# Minibinder variants against anaerobic ribonucleoside-triphosphate reductase-activating protein

The target was the anaerobic ribonucleoside-triphosphate reductase-activating protein from Bacillota.

Target sequence: MNYAQIRKYDIANGPGIRSSIFVTGCKNNCPGCFNKEYQDFDFGNKWTEKETREIIEYLKDPEIEGLTLLGGEPMEHPVELREILLKIKKEVQKNIWVYSGFTYEIILKDENKFNLLKECDFLVDGLFNESLKDLKLRFRGSSNQRIIDIKKSLKENKVVLWDQTVKNNFH

Starting binder sequence: MKLTDEELLKQLKETKEILEAYDPKEVIEILLRLQDGENAIVLEGGFAYIKDIEGGPNNTPMNVEDLLEIINKLIRKVKREIAK

Here is the predicted structure of the unmutated complex.
């Protein structure tokens, strides 16, 4: 798996102060793709144990609320990214947000993508759609995208959206 | 290209000053670099709209007061890193 960036402090991609991993590789040719270089599976740097250790150290900081997975398409790397998350979760217990152009329903039908999804807490699903762009949306670019509470959705066997009216106590 | 902790602290303090003096009748744009990522922040009507210039079309709207609390947290953290 290659990645474009690791950010220690990210205030733009999820609630609070987060660390972020921008993976590379995406099979979708989205017209509104914000960074076409991140679609290339060979772009960026190879992920190694060094990067895993770096993320763990960042997430030990009490001011960092959680981890965000985005970039190209995280669900194009379901097995390797799941293995990375399992290593991280052995040492730190913080929330994990994942962005995907695949919908929740599509992810559930792919065993490897589903196994990665189960390691995450919140999914922002759906492709960015320029015609539905709305700057007032929280943590999304367009109104077709959903913020899904993964654990509640799996428990209730239906899509349960993130409740934005409850104060977030993530650490 | 990553900022040093001292450069980051300077930007955070400048952002803090703008937020503290903000008049909700004004529209203000701030560019804030957090290490490798650059954020375009638009202040309008008492809200902050945060966009990752290189990270995608996502929006992170919040009250200016909530952004100020985030900036204060980052200032404290970066000061601790400098003091090491």
């Amino acid at each position: 798996m290659n990645y474009a960036q690791i950010r220690k402090y990210d205030i733009a991609n999820g609630p609070g102060i987060r660390s972020s991993i921008f993976v590379t590789g995406c099979k979708n040719n989205c017209p509104g793709c914000f960074n076409k270089e991140y679609q290339d599976f060979d772009f960026g740097n190879k992920w190694t144990e060094k990067e895993t250790r770096e993320i763990i150290e960042y997430l030990k900081d009490p001011e960092i609320e959680g981890l965000t997975l985005l970039g190209g398409e995280p669900m194009e790397h379901p097995v390797e990214l799941r293995e990375i998350l399992l290593k991280i979760k052995k040492e730190v217990q913080k929330n994990i947000w994942v962005y995907s152009g695949f919908t929740y329903e599509i992810i559930l039908k792919d065993e490897n993508k589903f196994n990665l999804l189960k390691e995450c807490d919140f999914l922002v699903d759906g492709l960015f759609n320029e015609s539905l762009k709305d700057l007032k949306l929280r943590f999304r670019g367009s109104s077709n995208q959903r913020i899904i509470d993964i654990k509640k959705s799996l428990k209730e066997n239906k899509v349960v959206l993130w409740d934005q009216t409850v104060k977030n106590n993530f650490h | 290209m990553k900022l040093t902790d001292e450069e980051l602290l300077k930007q955070l303090k400048e952002t803090k000053e703008i937020l503290e003096a903000y008049d909700p009748k004004e529209v203000i744009e701030i560019l804030l670099r957090l290490q490798d990522g650059e954020n375009a922040i638009v202040l309008e009507g008492g809200f902050a709209y945060i966009k990752d210039i290189e990270g995608g079309p996502n929006n992170t709207p919040m009250n200016v007061e909530d952004l100020l609390e985030i900036i204060n947290k980052l200032i404290r953290k970066v000061k601790r890193e400098i003091a090491k």

All structures and changes in binding described here came from a computational model, and none was measured.

## 1. T60F

The mutant carrying T60F, in strand 4 of the binder, scored far below the starting design, which remained the incumbent. T60 had hydrogen-bonded to the backbone of target A12 and rested against target A12 and F139. The mutant could not be placed on the target with confidence, so its contacts were unknown. A phenyl ring is much bulkier than threonine and has no hydroxyl, and it probably did not fit where this strand met the target.

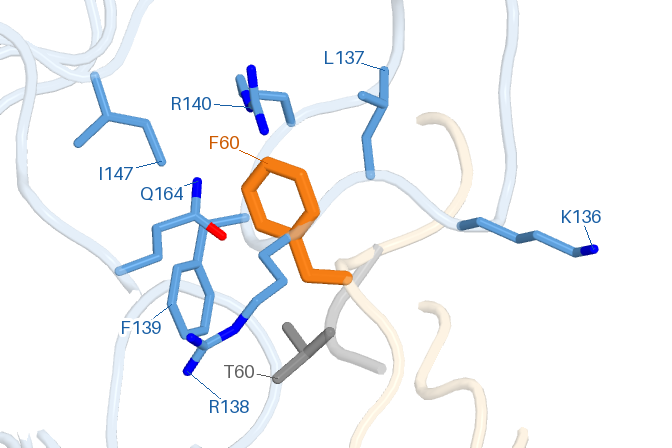
T60F laid onto the earlier design's pose, with the old side chain in gray, the new one in orange and target residues, including L137, R138, F139 and R140, in blue. The close-ups each come from a single predicted structure, whose polar contacts are dashed; the text follows the consensus of the predictions, so the two can differ.

## 2. L34N

Predicted affinity fell sharply with L34N, a swap in a binder loop, and it was not kept. Leucine had lain against target Y9 and I11, an aromatic and an aliphatic side chain that together offer a nonpolar surface. No reliable binding arrangement emerged for the mutant. Asparagine is close to leucine in size, but its amide prefers water or hydrogen-bond partners, which likely made it a poor cover for this patch.

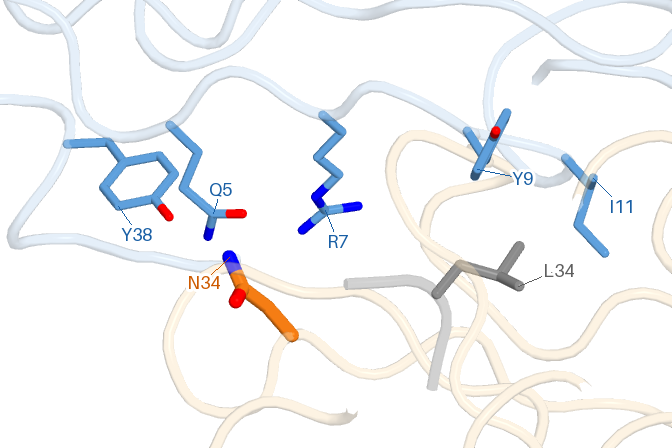
L34N laid onto the earlier design's pose, with target Q5, R7, Y9, I11 and Y38.

## 3. G37D

With G37D in a binder loop, the mutant was predicted to bind far more weakly than the incumbent. G37 had only grazed target Q5 and R7, and with aspartate the binder's position became uncertain. Such light contacts did not explain so large a loss, especially as an acid might be expected to suit a nearby arginine. The loop may have needed a backbone shape that glycine adopts easily, or may have had no room for a side chain.

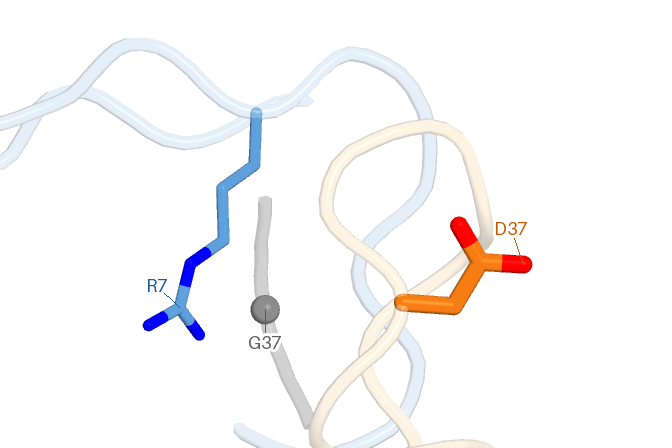
G37D laid onto the earlier design's pose, beside target R7.

## 4. E54K

The charge reversal E54K, in a binder loop, left predicted affinity about the same, and the incumbent stayed. Glutamate had hydrogen-bonded to target Q5, whereas the lysine used its backbone to bond to target N35. A backbone bond does not call for a particular side chain, so neither the negative charge nor the link to Q5 appeared to be essential.

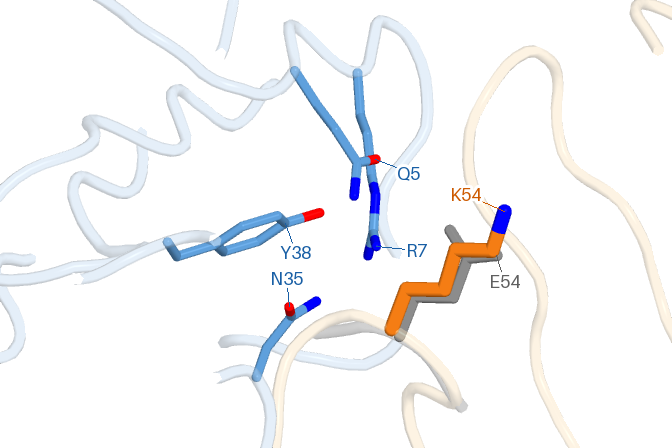
E54K with target Q5, R7, N35 and Y38.

## 5. L34D

The predicted effect of L34D in the binder was strongly negative, and leucine was retained. The incumbent's packing against target Y9 and I11 gave way to a complex too uncertain to interpret. Burying a carboxylate against nonpolar groups is costly because it must shed water with little in return. Since neutral asparagine had also fared badly, the loss of leucine's hydrophobic surface was a likelier common cause than charge alone.

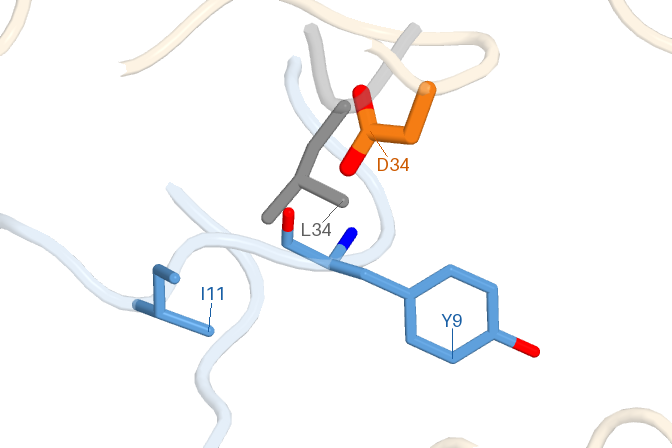
L34D with target Y9 and I11.

## 6. K73E

K73E, in helix 2 of the binder, was predicted to weaken binding greatly and was dropped. Lysine had lain alongside target E63, and the model found no dependable placement for the glutamate mutant. This part of the helix faced acidic target residues, with binder K77 forming a salt bridge to target D61. Turning a positive charge negative there plausibly introduced repulsion.

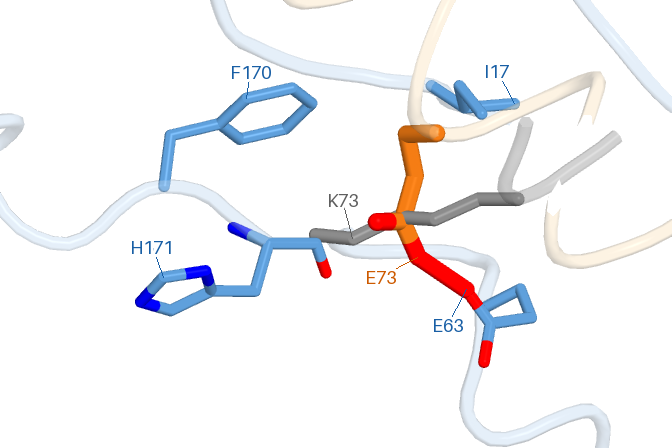
K73E with target I17, E63, F170 and H171.

## 7. P61V

Predicted affinity rose with P61V, in strand 4 of the binder, and this mutant became the incumbent. Proline had packed against target L137 and R138, while valine only brushed those residues and K136.

Other contacts shifted as well. Binder N59 gained hydrogen bonds to the backbone of target L135 and L137, and binder K77 came to rest on target E63. In exchange, binder Q35 lost its packing on target K8, and target A12 lost both its packing with binder I50 and its backbone bond to binder T60. Valine suits a strand better than proline, whose ring restricts the backbone. The benefit may therefore have come from a better-seated strand, even though the new side chain touched less.

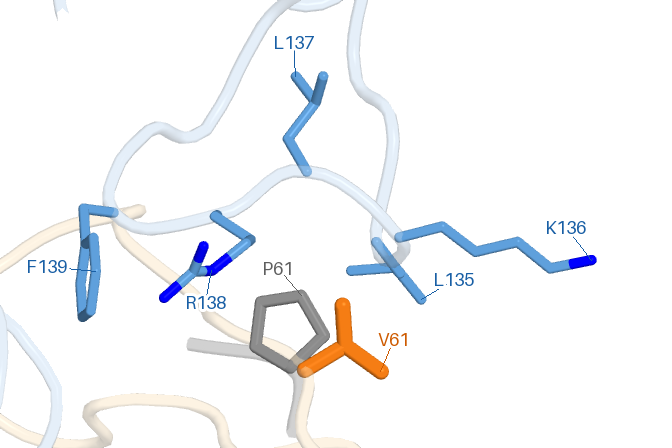
P61V with target L135, K136, L137, R138 and F139.

## 8. G56S

Adding G56S, in a binder loop, gave a mutant that scored above the incumbent and replaced it, with P61V carried along. Glycine had made only glancing contact with target F34 and N35. Serine formed a hydrogen bond to target N13, already a partner of binder D52 and N58 in the starting design. A small polar side chain apparently extended this network without crowding it.

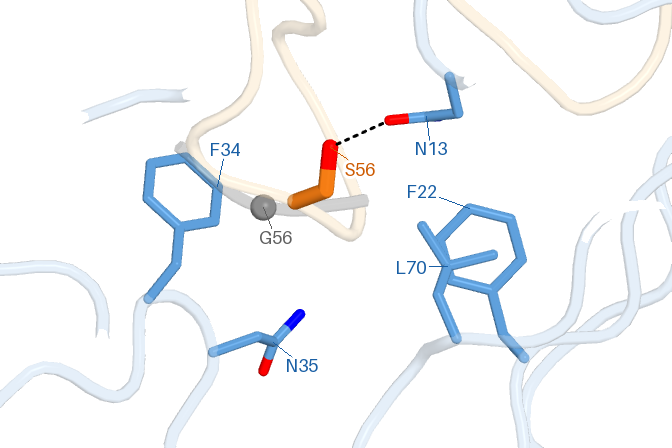
G56S with target N13, F22, F34, N35 and L70.

## 9. D36V

The binder loop swap D36V was predicted to strengthen binding, and it joined P61V and G56S in the incumbent. Aspartate had scarcely reached target Q5 and I6, whereas valine settled against target Q5 and R7. Glutamine and arginine have polar tips, but their methylene stems can support a nonpolar neighbour. Valine probably made use of that surface, and at a lower cost in shed water than a charged residue would pay.

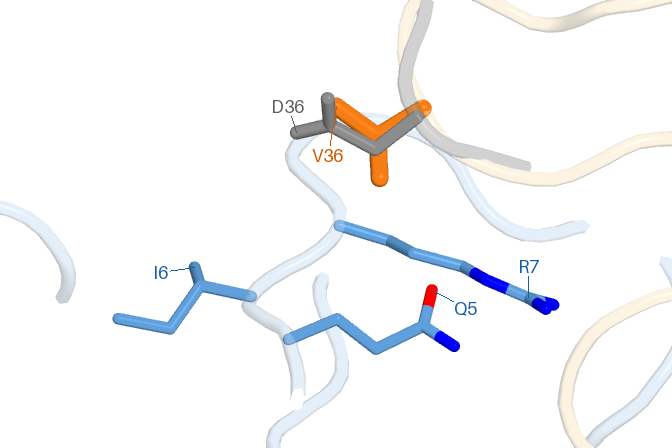
D36V with target Q5, I6 and R7.

## 10. L74W

The mutant with L74W, in helix 2 of the binder, was predicted to bind more weakly, so the incumbent stood. Leucine had contacted target Y9 and I17, and tryptophan kept both while also reaching target I11. However, binder L34 lost its packing on Y9 and I11, and the backbone hydrogen bond of binder E54 moved from target N35 to R7. The large indole seemed to win its extra contact by displacing L34, a residue that the earlier mutants had marked as important.

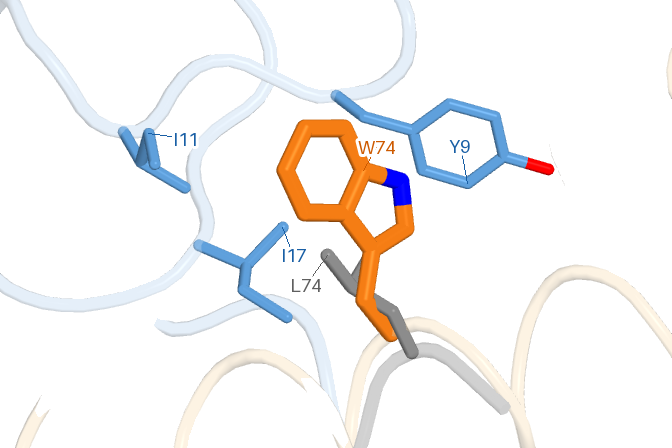
L74W with target Y9, I11 and I17.

## 11. N58S

N58S, in the binder loop leading into strand 4, had a negative predicted effect and was not carried forward. Asparagine had hydrogen-bonded to target N13 and packed against target Y99 and R140. Serine kept only the contact with R140, and binder I50 also came away from target I11. Although still polar, serine was probably too short to span the partners that asparagine reached.

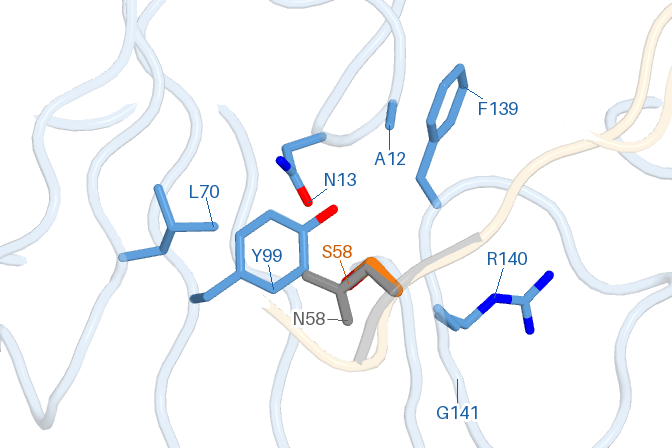
N58S with target residues including N13, Y99, F139 and R140.

## 12. N58W

At the same binder position, N58W scored below the incumbent and was set aside. Tryptophan preserved a hydrogen bond to target N13 and the packing on Y99 and R140, and it added target G141. New hydrogen bonds also joined the backbone of binder E54 to target Q5, and binder T60 to the backbone of target F139.

Against these gains, binder N59 lost its bonds to the backbone of target D134 and L135, and binder I50 lost target I11. The bulky ring likely disturbed neighbouring contacts that were worth more than the added ones.

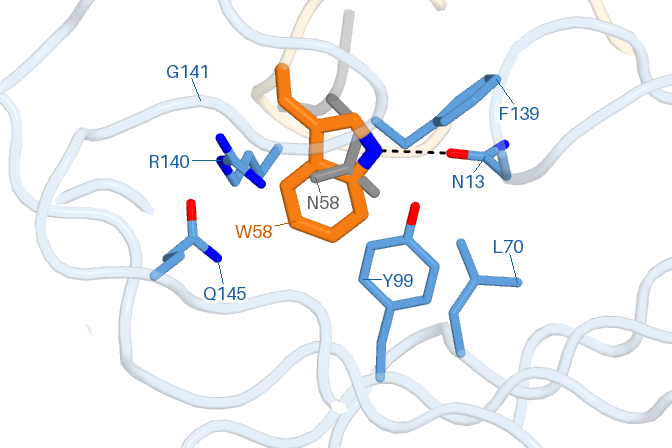
N58W with target residues including N13, Y99, R140 and G141.

## 13. N58F

Predicted affinity fell with N58F in the binder, leaving the incumbent in place. Phenylalanine lay against target Y99 and R140 but could not supply the hydrogen bond to N13. As with tryptophan, binder N59 let go of the backbone of target D134 and L135, and binder I50 left target I11. Every replacement tried at position 58 cost that I50 contact, which suggested that asparagine's size and polarity together helped seat the wider interface.

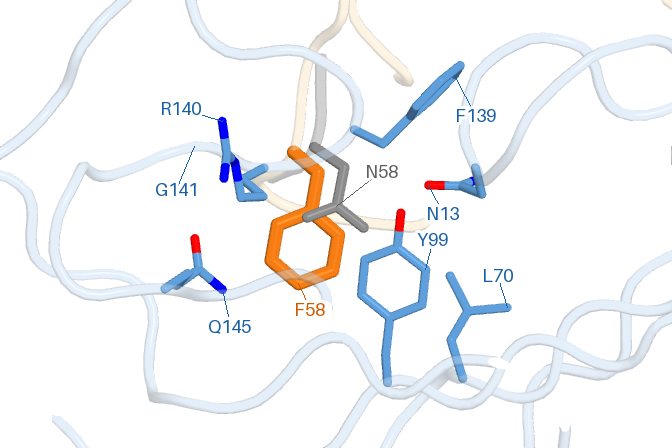
N58F with target residues including N13, Y99, F139 and R140.

## 14. V36L

V36L, in a binder loop, was predicted to weaken binding, and valine stayed. Where valine had sat firmly against target Q5 and R7, leucine only skimmed Q5, I6 and R7 despite being larger. With both aspartate and leucine ranked behind valine, hydrophobicity alone did not account for the preference. Valine's compact shape, branched close to the backbone, probably fitted this surface better.

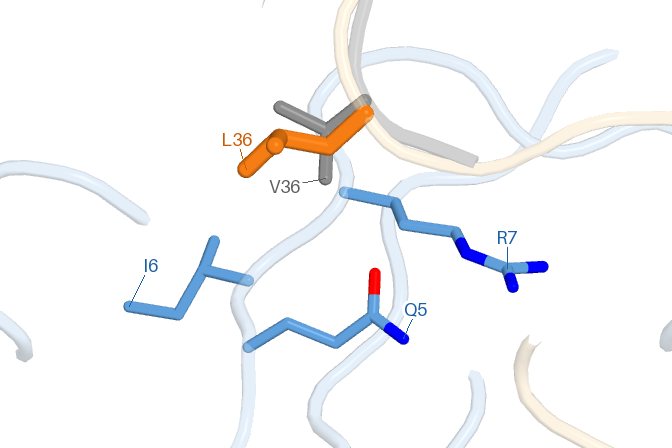
V36L with target Q5, I6 and R7.

## 15. Y49F

The predicted effect of Y49F, in strand 3 of the binder, was about neutral, and the incumbent kept its tyrosine. That ring had leaned on target K136, while phenylalanine made only faint contact with target L135 and K136. The backbone bond from binder E54 to target N35 also disappeared. Neither this bond nor the tyrosine hydroxyl seemed to contribute much, though the swap did not test whether the ring itself was needed.

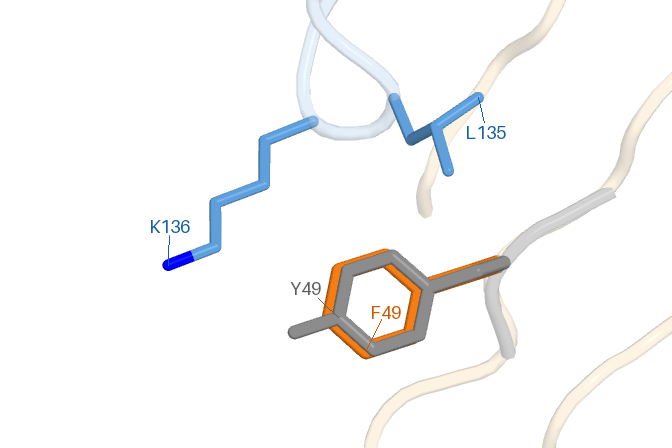
Y49F with target L135 and K136.

## 16. R80L

With R80L in helix 2 of the binder, the mutant scored about level with the incumbent and did not replace it. Arginine had formed a salt bridge with target D61, and leucine had no lasting contact with the target. Salt bridges exposed to water often add little net stability, and binder K77 also paired with D61 in the incumbent. Either could explain why this one appeared dispensable.

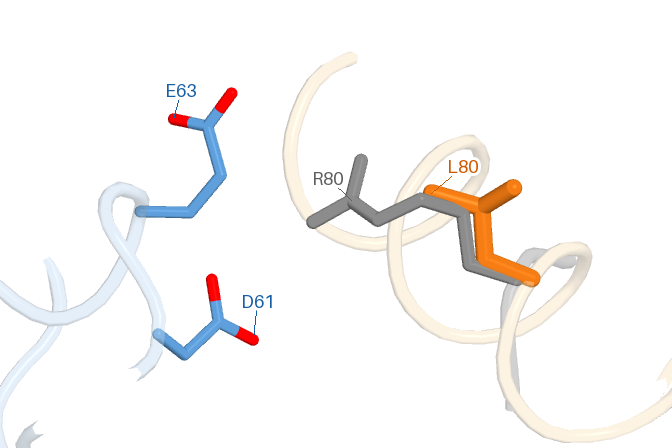
R80L with target D61 and E63.

## 17. N59F

The mutant carrying N59F, in strand 4 of the binder, was predicted to bind more weakly and was not kept. Asparagine had packed on target L135 and hydrogen-bonded to the backbone of target D134, L135, L137 and R140. Phenylalanine gave up those side-chain bonds and instead lay against target K133, D134, L135 and G141. The backbone-to-backbone bonds with target F139 and R140 survived, but binder I50 lost its contact with target I11. Broader packing apparently could not make up for an amide that satisfied the backbone groups of this target loop.

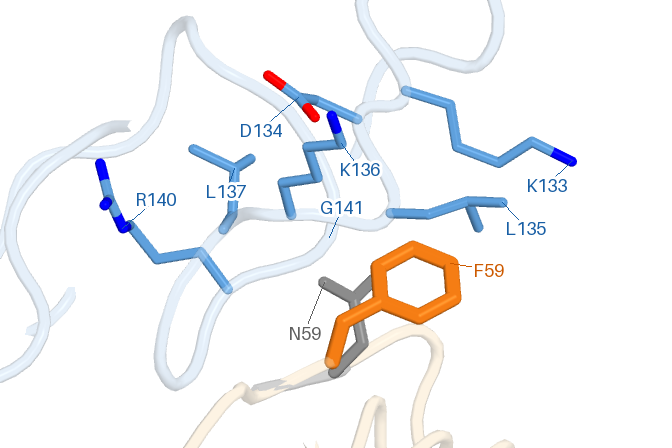
N59F with target residues including K133, D134, L135, R140 and G141.

## Final design

The best design carried P61V, G56S and D36V. It was predicted to bind far more tightly than the starting design, and its interface was modelled with confidence.

Final binder sequence: MKLTDEELLKQLKETKEILEAYDPKEVIEILLRLQVGENAIVLEGGFAYIKDIEGSPNNTVMNVEDLLEIINKLIRKVKREIAK

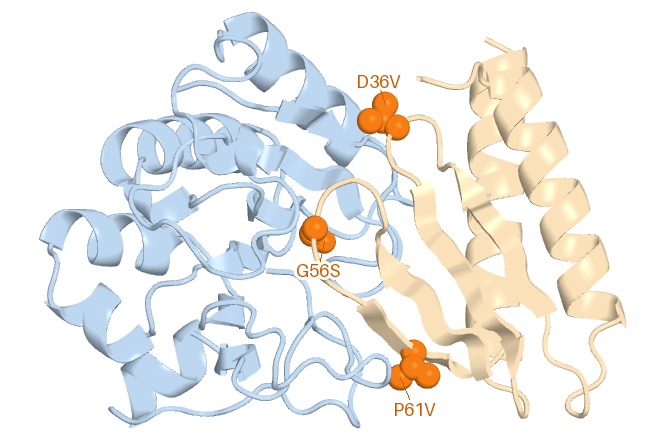
The whole final complex, with the target in pale blue, the binder in pale orange and the side chains that differ from the start as orange spheres.

## What the predictions favored

On the nonpolar patch formed by target Y9, I11 and I17, the predictions favored medium-sized hydrophobic side chains, notably leucine at binder positions 34 and 74. Binder L8, I50, I70 and V78 also covered this patch but were not varied. Nearby, the preferred binder residues were a compact valine at 36, against target Q5 and R7, and glycine at 37.

Around target N13 and the target loop from D134 to R140, small hydrogen-bonding side chains fared best: binder S56, N58, N59 and T60, followed by a strand-friendly valine at 61. Facing target E63, the predictions favored lysine over an acid at binder position 73. Binder positions 49, 54 and 80 tolerated the swaps tried.

The changes to avoid in the binder, by these predictions, were polar residues at 34, aspartate or leucine at 36, acids at 37 and 73, a shortened side chain at 58, and aromatic rings at 58, 59, 60 or 74. Larger side chains that touched more of the target still lowered predicted affinity when established packing or hydrogen bonds were lost along the way.